Mutating a minibinder against a YdhG-like domain-containing protein

The target is a YdhG-like domain-containing protein from Blautia.

Target sequence: MDKGRIKNILFAADTFKECNQFLNDLANDLFEKGIIFDINKRAMSIKTKNARLICVSETLSYSGLFQRLPFDYYIFTGYARWEEHGFHKLCISRTKIGAKEIDDMNDLIRVMLGEEMLNGRGNDNKTS

Starting binder: MLEDLLDNLELLLELFRAAVKDARETGTEEAIRMVRKIFDTIVDLLFDIEEEIKREARRGGRQ

Backbone model:
């Protein structure tokens, strides 16, 4: 069984402040839903039993976790959504073949709980 | 919380050191711009830390 393997989720935004706000908002939502998590501002991450979400912006791209971990899921905002942008290319290069975009918070919560997405899309990482 | 902001600061200082190393080794304008971006982010965080210190002092009920 592969139930112990942590799924890695990449959240990409334009700025450190946006990343920080997303972490705070996600932590609040997990707390309200009674989901056990650990928030780590040294890593800009939230971890549950089943998943680890890591935030990146251009300033965070030197992060060891971002550089070492392949990502199973991704959430791109801002310039990360623009396929011709260097930041997009950097972020997508860290995703696994077959990685899925998370389009809404309910699917994010499902993944954080170790469940399957309902609205997921296929991997757009075509040249890595 | 103040502890979270200090953890952010420690992370950004580590990233700043990495960016400075990259700028010294490559000398490119892109690397130098990244040093400035991280610097500006650190400065903004320091203001947030100051505000959090003030908020904690008011919480102590001695204002």
């Amino acid at each position: 069984m592969d139930k112990g393997r942590i799924k890695n989720i990449l959240f990409a935004a334009d700025t450190f402040k946006e990343c920080n706000q997303f972490l705070n908002d996600l932590a609040n939502d997990l707390f309200e839903k009674g989901i056990i998590f650990d928030i780590n501002k040294r890593a800009m991450s939230i971890k549950t039993k089943n998943a680890r979400l890591i935030c990146v912006s251009e300033t965070l791209s030197y992060s060891g976790l971002f550089q070492r971990l392949p990502f199973d899921y991704y959430i791109f905002t801002g310039y990360a959504r623009w396929e011709e942008h260097g930041f997009h290319k950097l972020c997508i290069s860290r995703t696994k073949i077959g990685a899925k975009e998370i389009d809404d918070m309910n699917d994010l919560i499902r993944v954080m709980l170790g469940e399957e997405m309902l609205n997921g899309r296929g991997n757009d990482n075509k040249t890595s | 919380m103040l502890e979270d902001l200090l953890d952010n600061l420690e992370l950004l200082l580590e990233l700043f050191r990495a960016a400075v190393k990259d700028a010294r080794e490559t000398g490119t304008e892109e690397a130098i711009r990244m040093v400035r971006k991280i610097f500006d982010t650190i400065v903004d965080l320091l203001f947030d830390i100051e505000e959090e210190i003030k908020r904690e002092a008011r919480r102590g009920g001695r204002q």

Every structure and binding change described here was predicted by computer, not measured.

The first candidate, E14Y/L15H/A19N, was predicted to destabilize the complex severely. It could not be docked reliably. In the starting binder's first helix, E14 formed a salt bridge with the target's R42, L15 lay against target L60 and Y62, and A19 also touched Y62. Removing a charge pair while making two nonpolar contacts polar may have been too much.

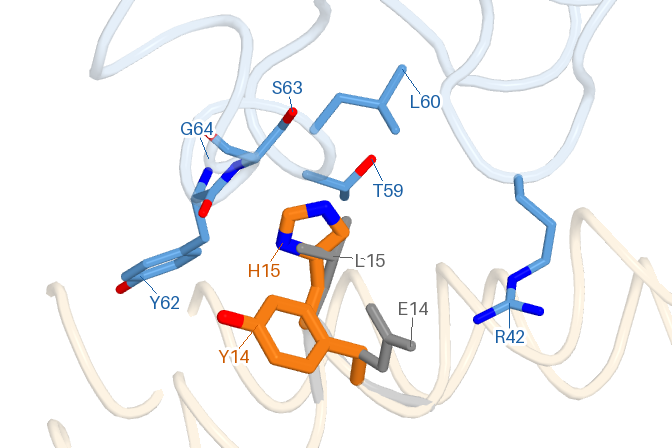
L15H and E14Y overlaid on the earlier pose near target R42, L60 and Y62, with old side chains gray, new ones orange and target residues blue. The close-ups each come from a single predicted structure, whose polar contacts are dashed; the text follows the consensus of the predictions, so the two can differ.

Next came N8Q/I38V, predicted to stabilize the complex. Glutamine kept N8's contact with target F16 and its hydrogen bond to N20, and traded a bond to the K41 backbone for packing against K41 and M44. Its extra methylene probably helped it span that patch, although V38, which still touched target T59 from the second helix, may have contributed. This became the running best.

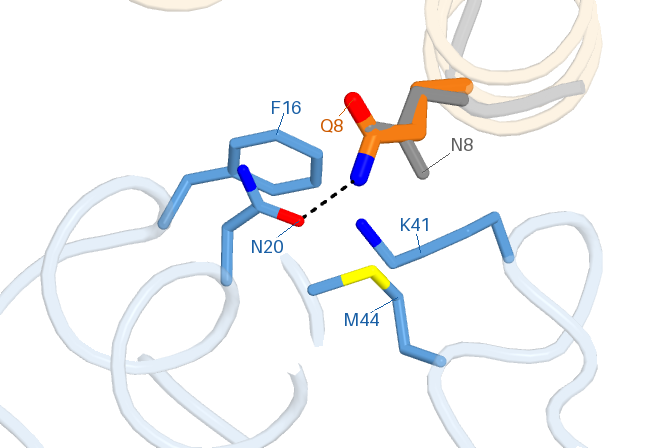
N8Q with target F16, N20, K41 and M44.

With E10M/D22I, predicted stability fell sharply. The new side chains still rested on target R42 and Y62, respectively, but E10's salt bridge and D22's hydrogen bond were gone, as was binder A18's contact with Y62. Nonpolar contact apparently could not replace the polar interactions.

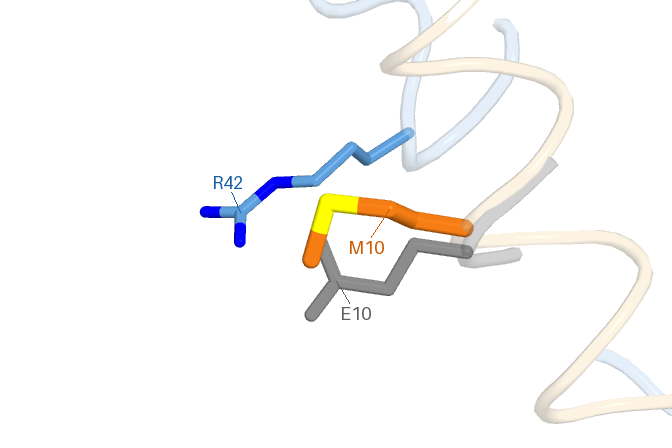
E10M beside target R42.

L15N/T26S/R59E was predicted to stabilize the complex and became the running best. Leucine had simply packed against target L60 and Y62, whereas asparagine also reached T59 and hydrogen-bonded to the backbone of Y62 and S63. A small amide suits a loop with backbone groups available for bonding. Binder L11 also picked up contacts with target M44 and L60. Positions 26 and 59 of the binder made no lasting target contact, so L15N was the likeliest contributor, though it was not tested alone.

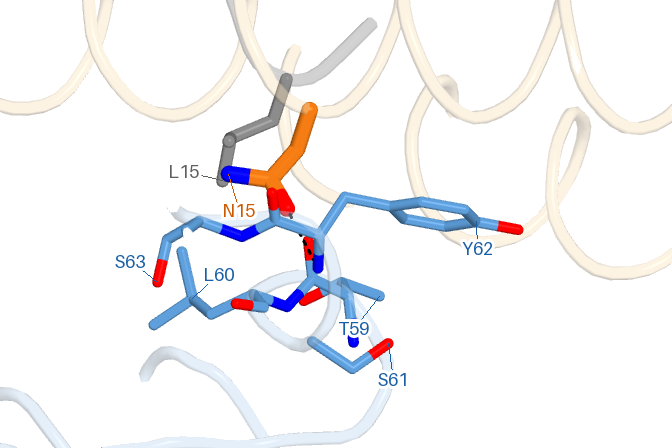
L15N against the target loop from T59 to S63.

For D7V/Q8Y/N15D, the prediction was a large destabilization. No dependable binding mode emerged. The mutations removed an acid beside the target's basic K41 and R42, along with both amides that had been hydrogen-bonding to the target, so several causes were plausible.

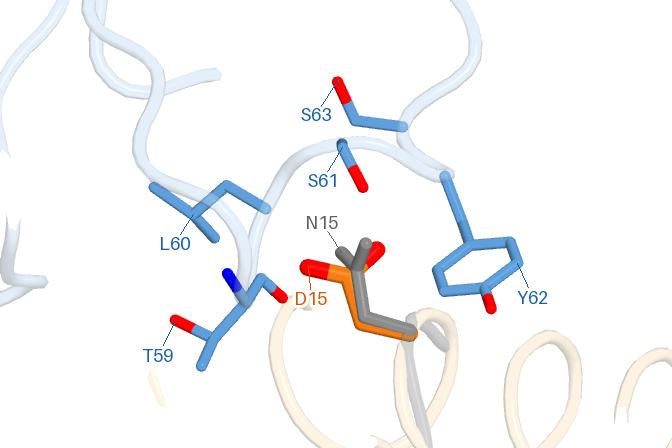
N15D overlaid on the earlier pose, with target T59 to S63.

D4L/Q8E/M34F was predicted to destabilize the complex heavily. The binder's placement became uncertain. D4 had touched target K41, Q8 had bonded to N20, and M34 had lain against E58 and Y62. Charge was rearranged around K41 while a rigid ring replaced a flexible methionine, and these effects could not be separated.

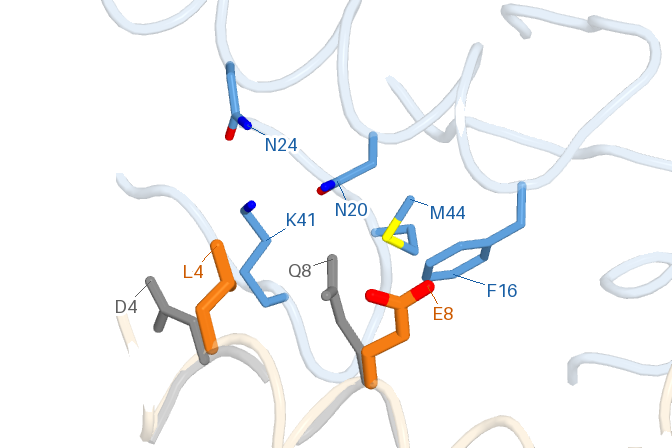
Q8E and D4L overlaid on the earlier pose near target F16, N20 and K41.

A large predicted destabilization followed Q8N/N15D. There was no trustworthy pose to inspect, but N8 had worked in the starting binder, which cast suspicion on N15D. Aspartate is about the size of asparagine, yet it cannot donate a hydrogen bond and would press a negative charge against the target loop.

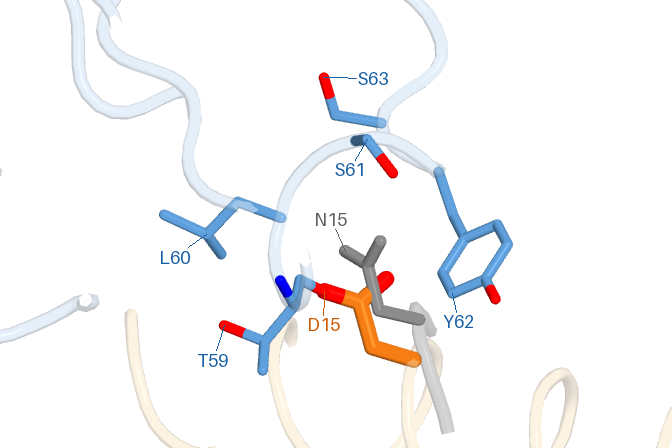
N15D beside target T59 to S63.

N15V/T41I was predicted to destabilize the complex. Valine only grazed the target loop and lost the backbone hydrogen bonds. I41 kept threonine's contact with target F16 and added T59, as did binder M34, but the extra packing apparently did not compensate.

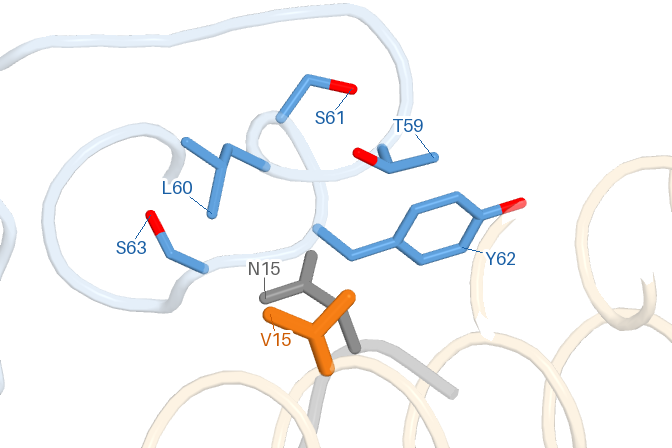
N15V facing target T59 to S63.

Q8H/E10R/A19G came out strongly destabilizing in the prediction. Its pose was unresolved. Arginine put a positive charge where E10 had paired with target R42, histidine replaced the amide bonded to target N20, and glycine removed the methyl touching target Y62 while probably weakening the helix.

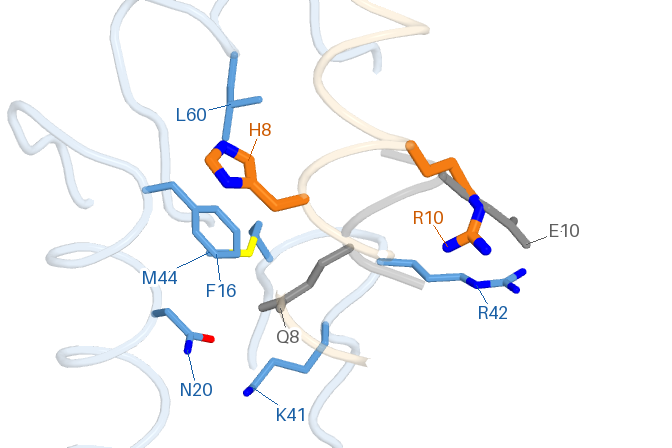
Q8H and E10R near target F16, N20, K41 and R42.

The candidate N15Y/V38Q/T41F was predicted to make the complex much less stable. It found no convincing placement. All three side chains grew where smaller ones had already met the target, at the loop around Y62, at T59 and at F16, so crowding was a reasonable guess.

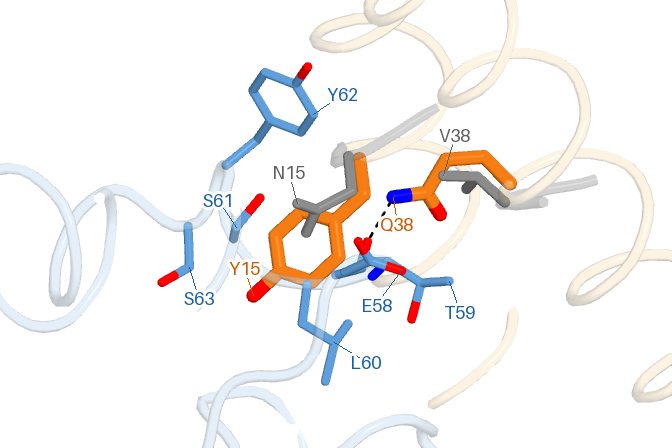
N15Y and V38Q with target E58 to S63.

For N15D/V38I, the model predicted a major loss of stability. The binding mode was again uncertain. Isoleucine had packed against target T59 in the starting binder, so, as with Q8N/N15D, the accompanying mutation merely restored an original residue. That strengthened the case against aspartate at 15.

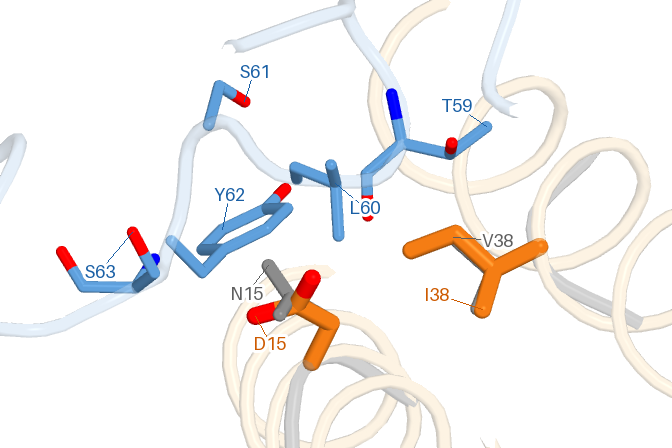
N15D and V38I overlaid on the earlier pose, with target T59 to S63.

Q8E/E10F/A18L was predicted to destabilize the complex greatly. E8 kept its bond to target N20 and gained a salt bridge with K41, though it lost M44, and L18 still touched Y62. However, F10 could only pack against target R42, and binder E14 lost its bridge to that arginine too. Leaving R42 without either acidic partner probably outweighed the new charge pair.

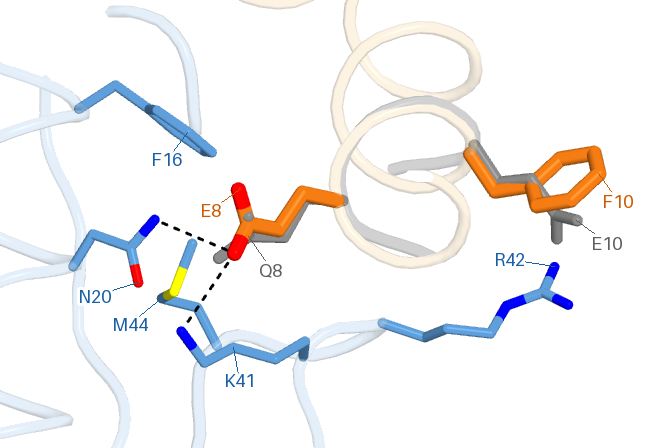
Q8E and E10F with target F16, N20, K41, R42 and M44.

M34L/L45H/E50A was predicted to stabilize the complex, and was carried forward as the running best. L34 retained methionine's contacts with target E58 and Y62. H45 reached target F16, which leucine had not consistently done, while position 50 stayed off the interface. Elsewhere, binder N15 gained another hydrogen bond to target S63, and binder D44 formed a salt bridge with target K17. The benefit may have come from several small adjustments.

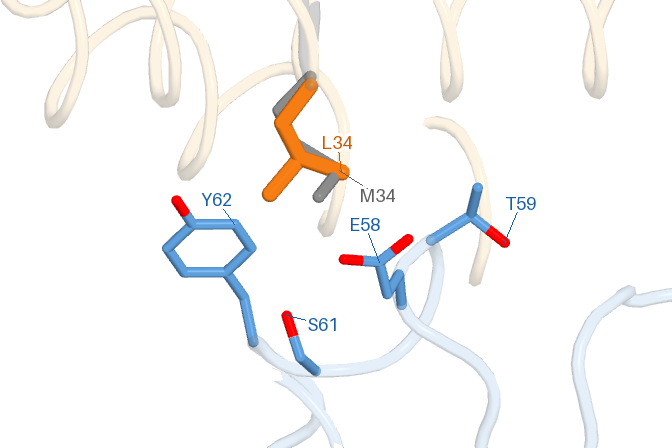
M34L near target E58, T59, S61 and Y62.

Q8H/N15W/K37Y brought a steep predicted drop in stability. No reliable arrangement was found. Rings replaced both hydrogen-bonding amides and the lysine paired with target E58. Tryptophan also seemed too large for the space N15 had occupied.

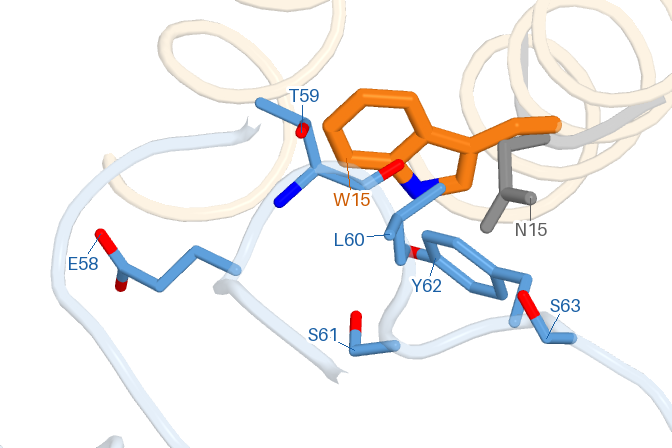
N15W overlaid on the earlier pose, with target E58 to S63.

The prediction for L11R/D48E was a much less stable complex. Arginine made hydrogen bonds to the backbone of target R42, A43, L60 and S63, but gave up leucine's contact with M44. Position 48 hardly met target K17 with either acid, and binder D44 lost its bridge to that lysine. Placing a charge in a nonpolar spot beside the target's R42 probably cost more than the new bonds returned.

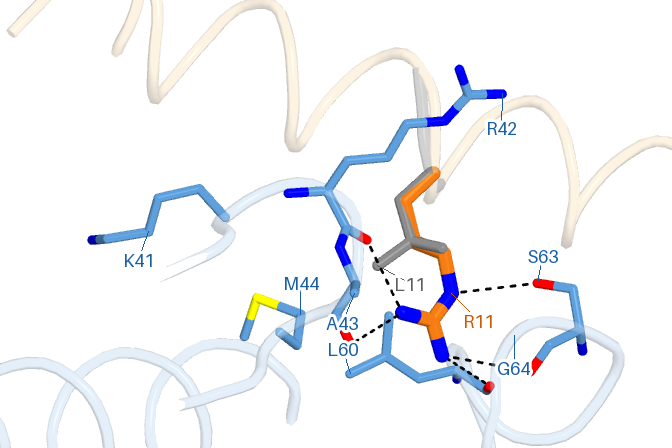
L11R among target R42, A43, M44, L60 and S63.

E14Q/N15Q/D44P was predicted to destabilize the complex drastically. Its docking was unreliable. The acids paired with target R42 and K17 were both removed, the amide at 15 was lengthened, and proline was likely to disrupt the binder's second helix.

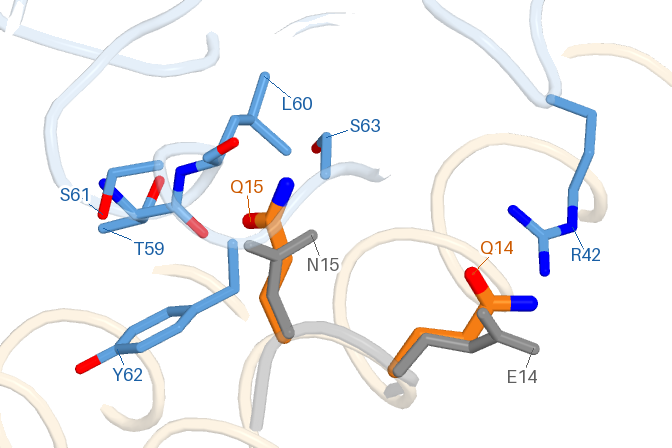
N15Q and E14Q overlaid on the earlier pose near target R42 and T59 to S63.

With D7Y/N15Y/L34M, the complex was predicted to be far less stable. It lacked a credible pose. Methionine at 34 had been tolerated before, which pointed to the tyrosines: one replaced an acid beside target R42, and the other replaced the small amide bonded to the target loop.

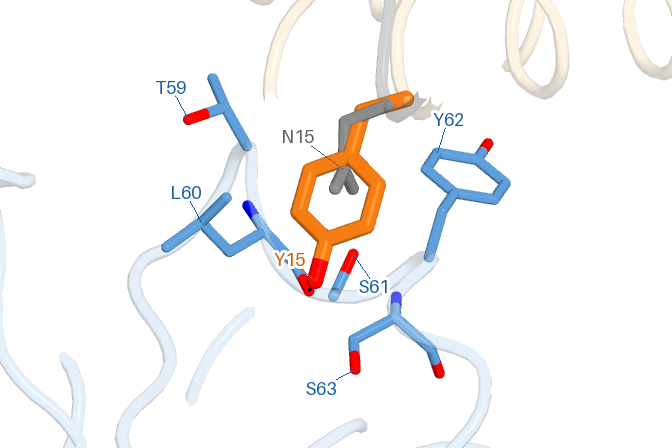
N15Y beside target T59 to S63.

E10Q/A18R/A19R was predicted to be strongly destabilizing. Both arginines still touched target Y62 and added hydrogen bonds, R18 to the Y62 backbone and R19 to S61 and the E58 backbone. But Q10 could not form the salt bridge with target R42, binder N15 lost one bond to S63, and binder L34 lost Y62. Binder E30 also came close to the like-charged target E58. The new bonds seemed to come at the expense of the existing fit.

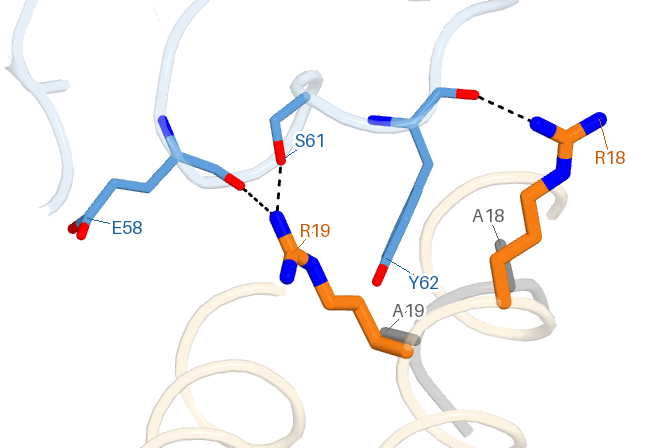
A19R and A18R with target E58, S61 and Y62.

D4F/D7E/L11V led to a large predicted destabilization. F4 and E7 only brushed target K41 and R42, where the aspartates had packed. V11 touched R42 but no longer reached target M44 or L60, suggesting that valine was too short for this spot.

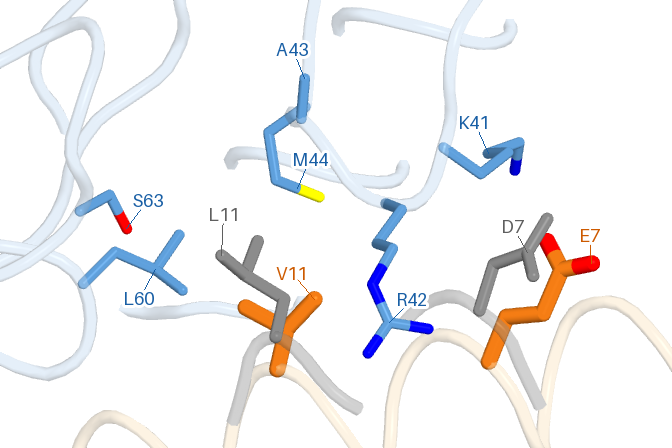
L11V and D7E near target K41, R42, M44 and L60.

The best design overall combined N8Q/I38V, L15N/T26S/R59E and M34L/L45H/E50A. It had a confidently modelled interface and was predicted to form a much more stable complex than the starting binder.

Final binder: MLEDLLDQLELLLENFRAAVKDARESGTEEAIRLVRKVFDTIVDHLFDIAEEIKREAREGGRQ

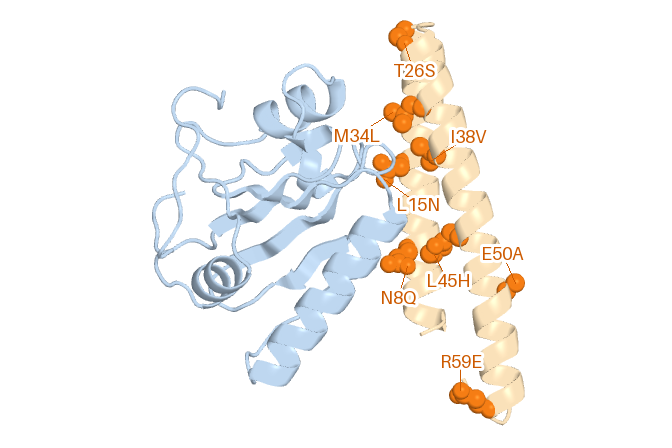
The final complex, with the target pale blue, the binder pale orange and side chains that differ from the start as orange spheres.

For this target, the predictions favor a small neutral amide at binder position 15, bonded to the backbone of target Y62 and S63, and glutamine at 8, spanning target F16, N20, K41 and M44. They favor leucine at 11 against target M44 and L60, and acids at 10 and 14 around target R42. Every candidate that removed either acid fared much worse, though always alongside other mutations.

Around that core, the favored design kept binder D4 and D7 by target K41 and R42, K37 paired with target E58, and D44 with target K17. Binder A18, A19, D22 and L34 surrounded target Y62, V38 met target T59, and L12, T41 and H45 covered target F16. The predictions argue against aspartate or bulky rings at 15, arginine or valine at 11, and giving up existing salt bridges or packing for extra hydrogen bonds.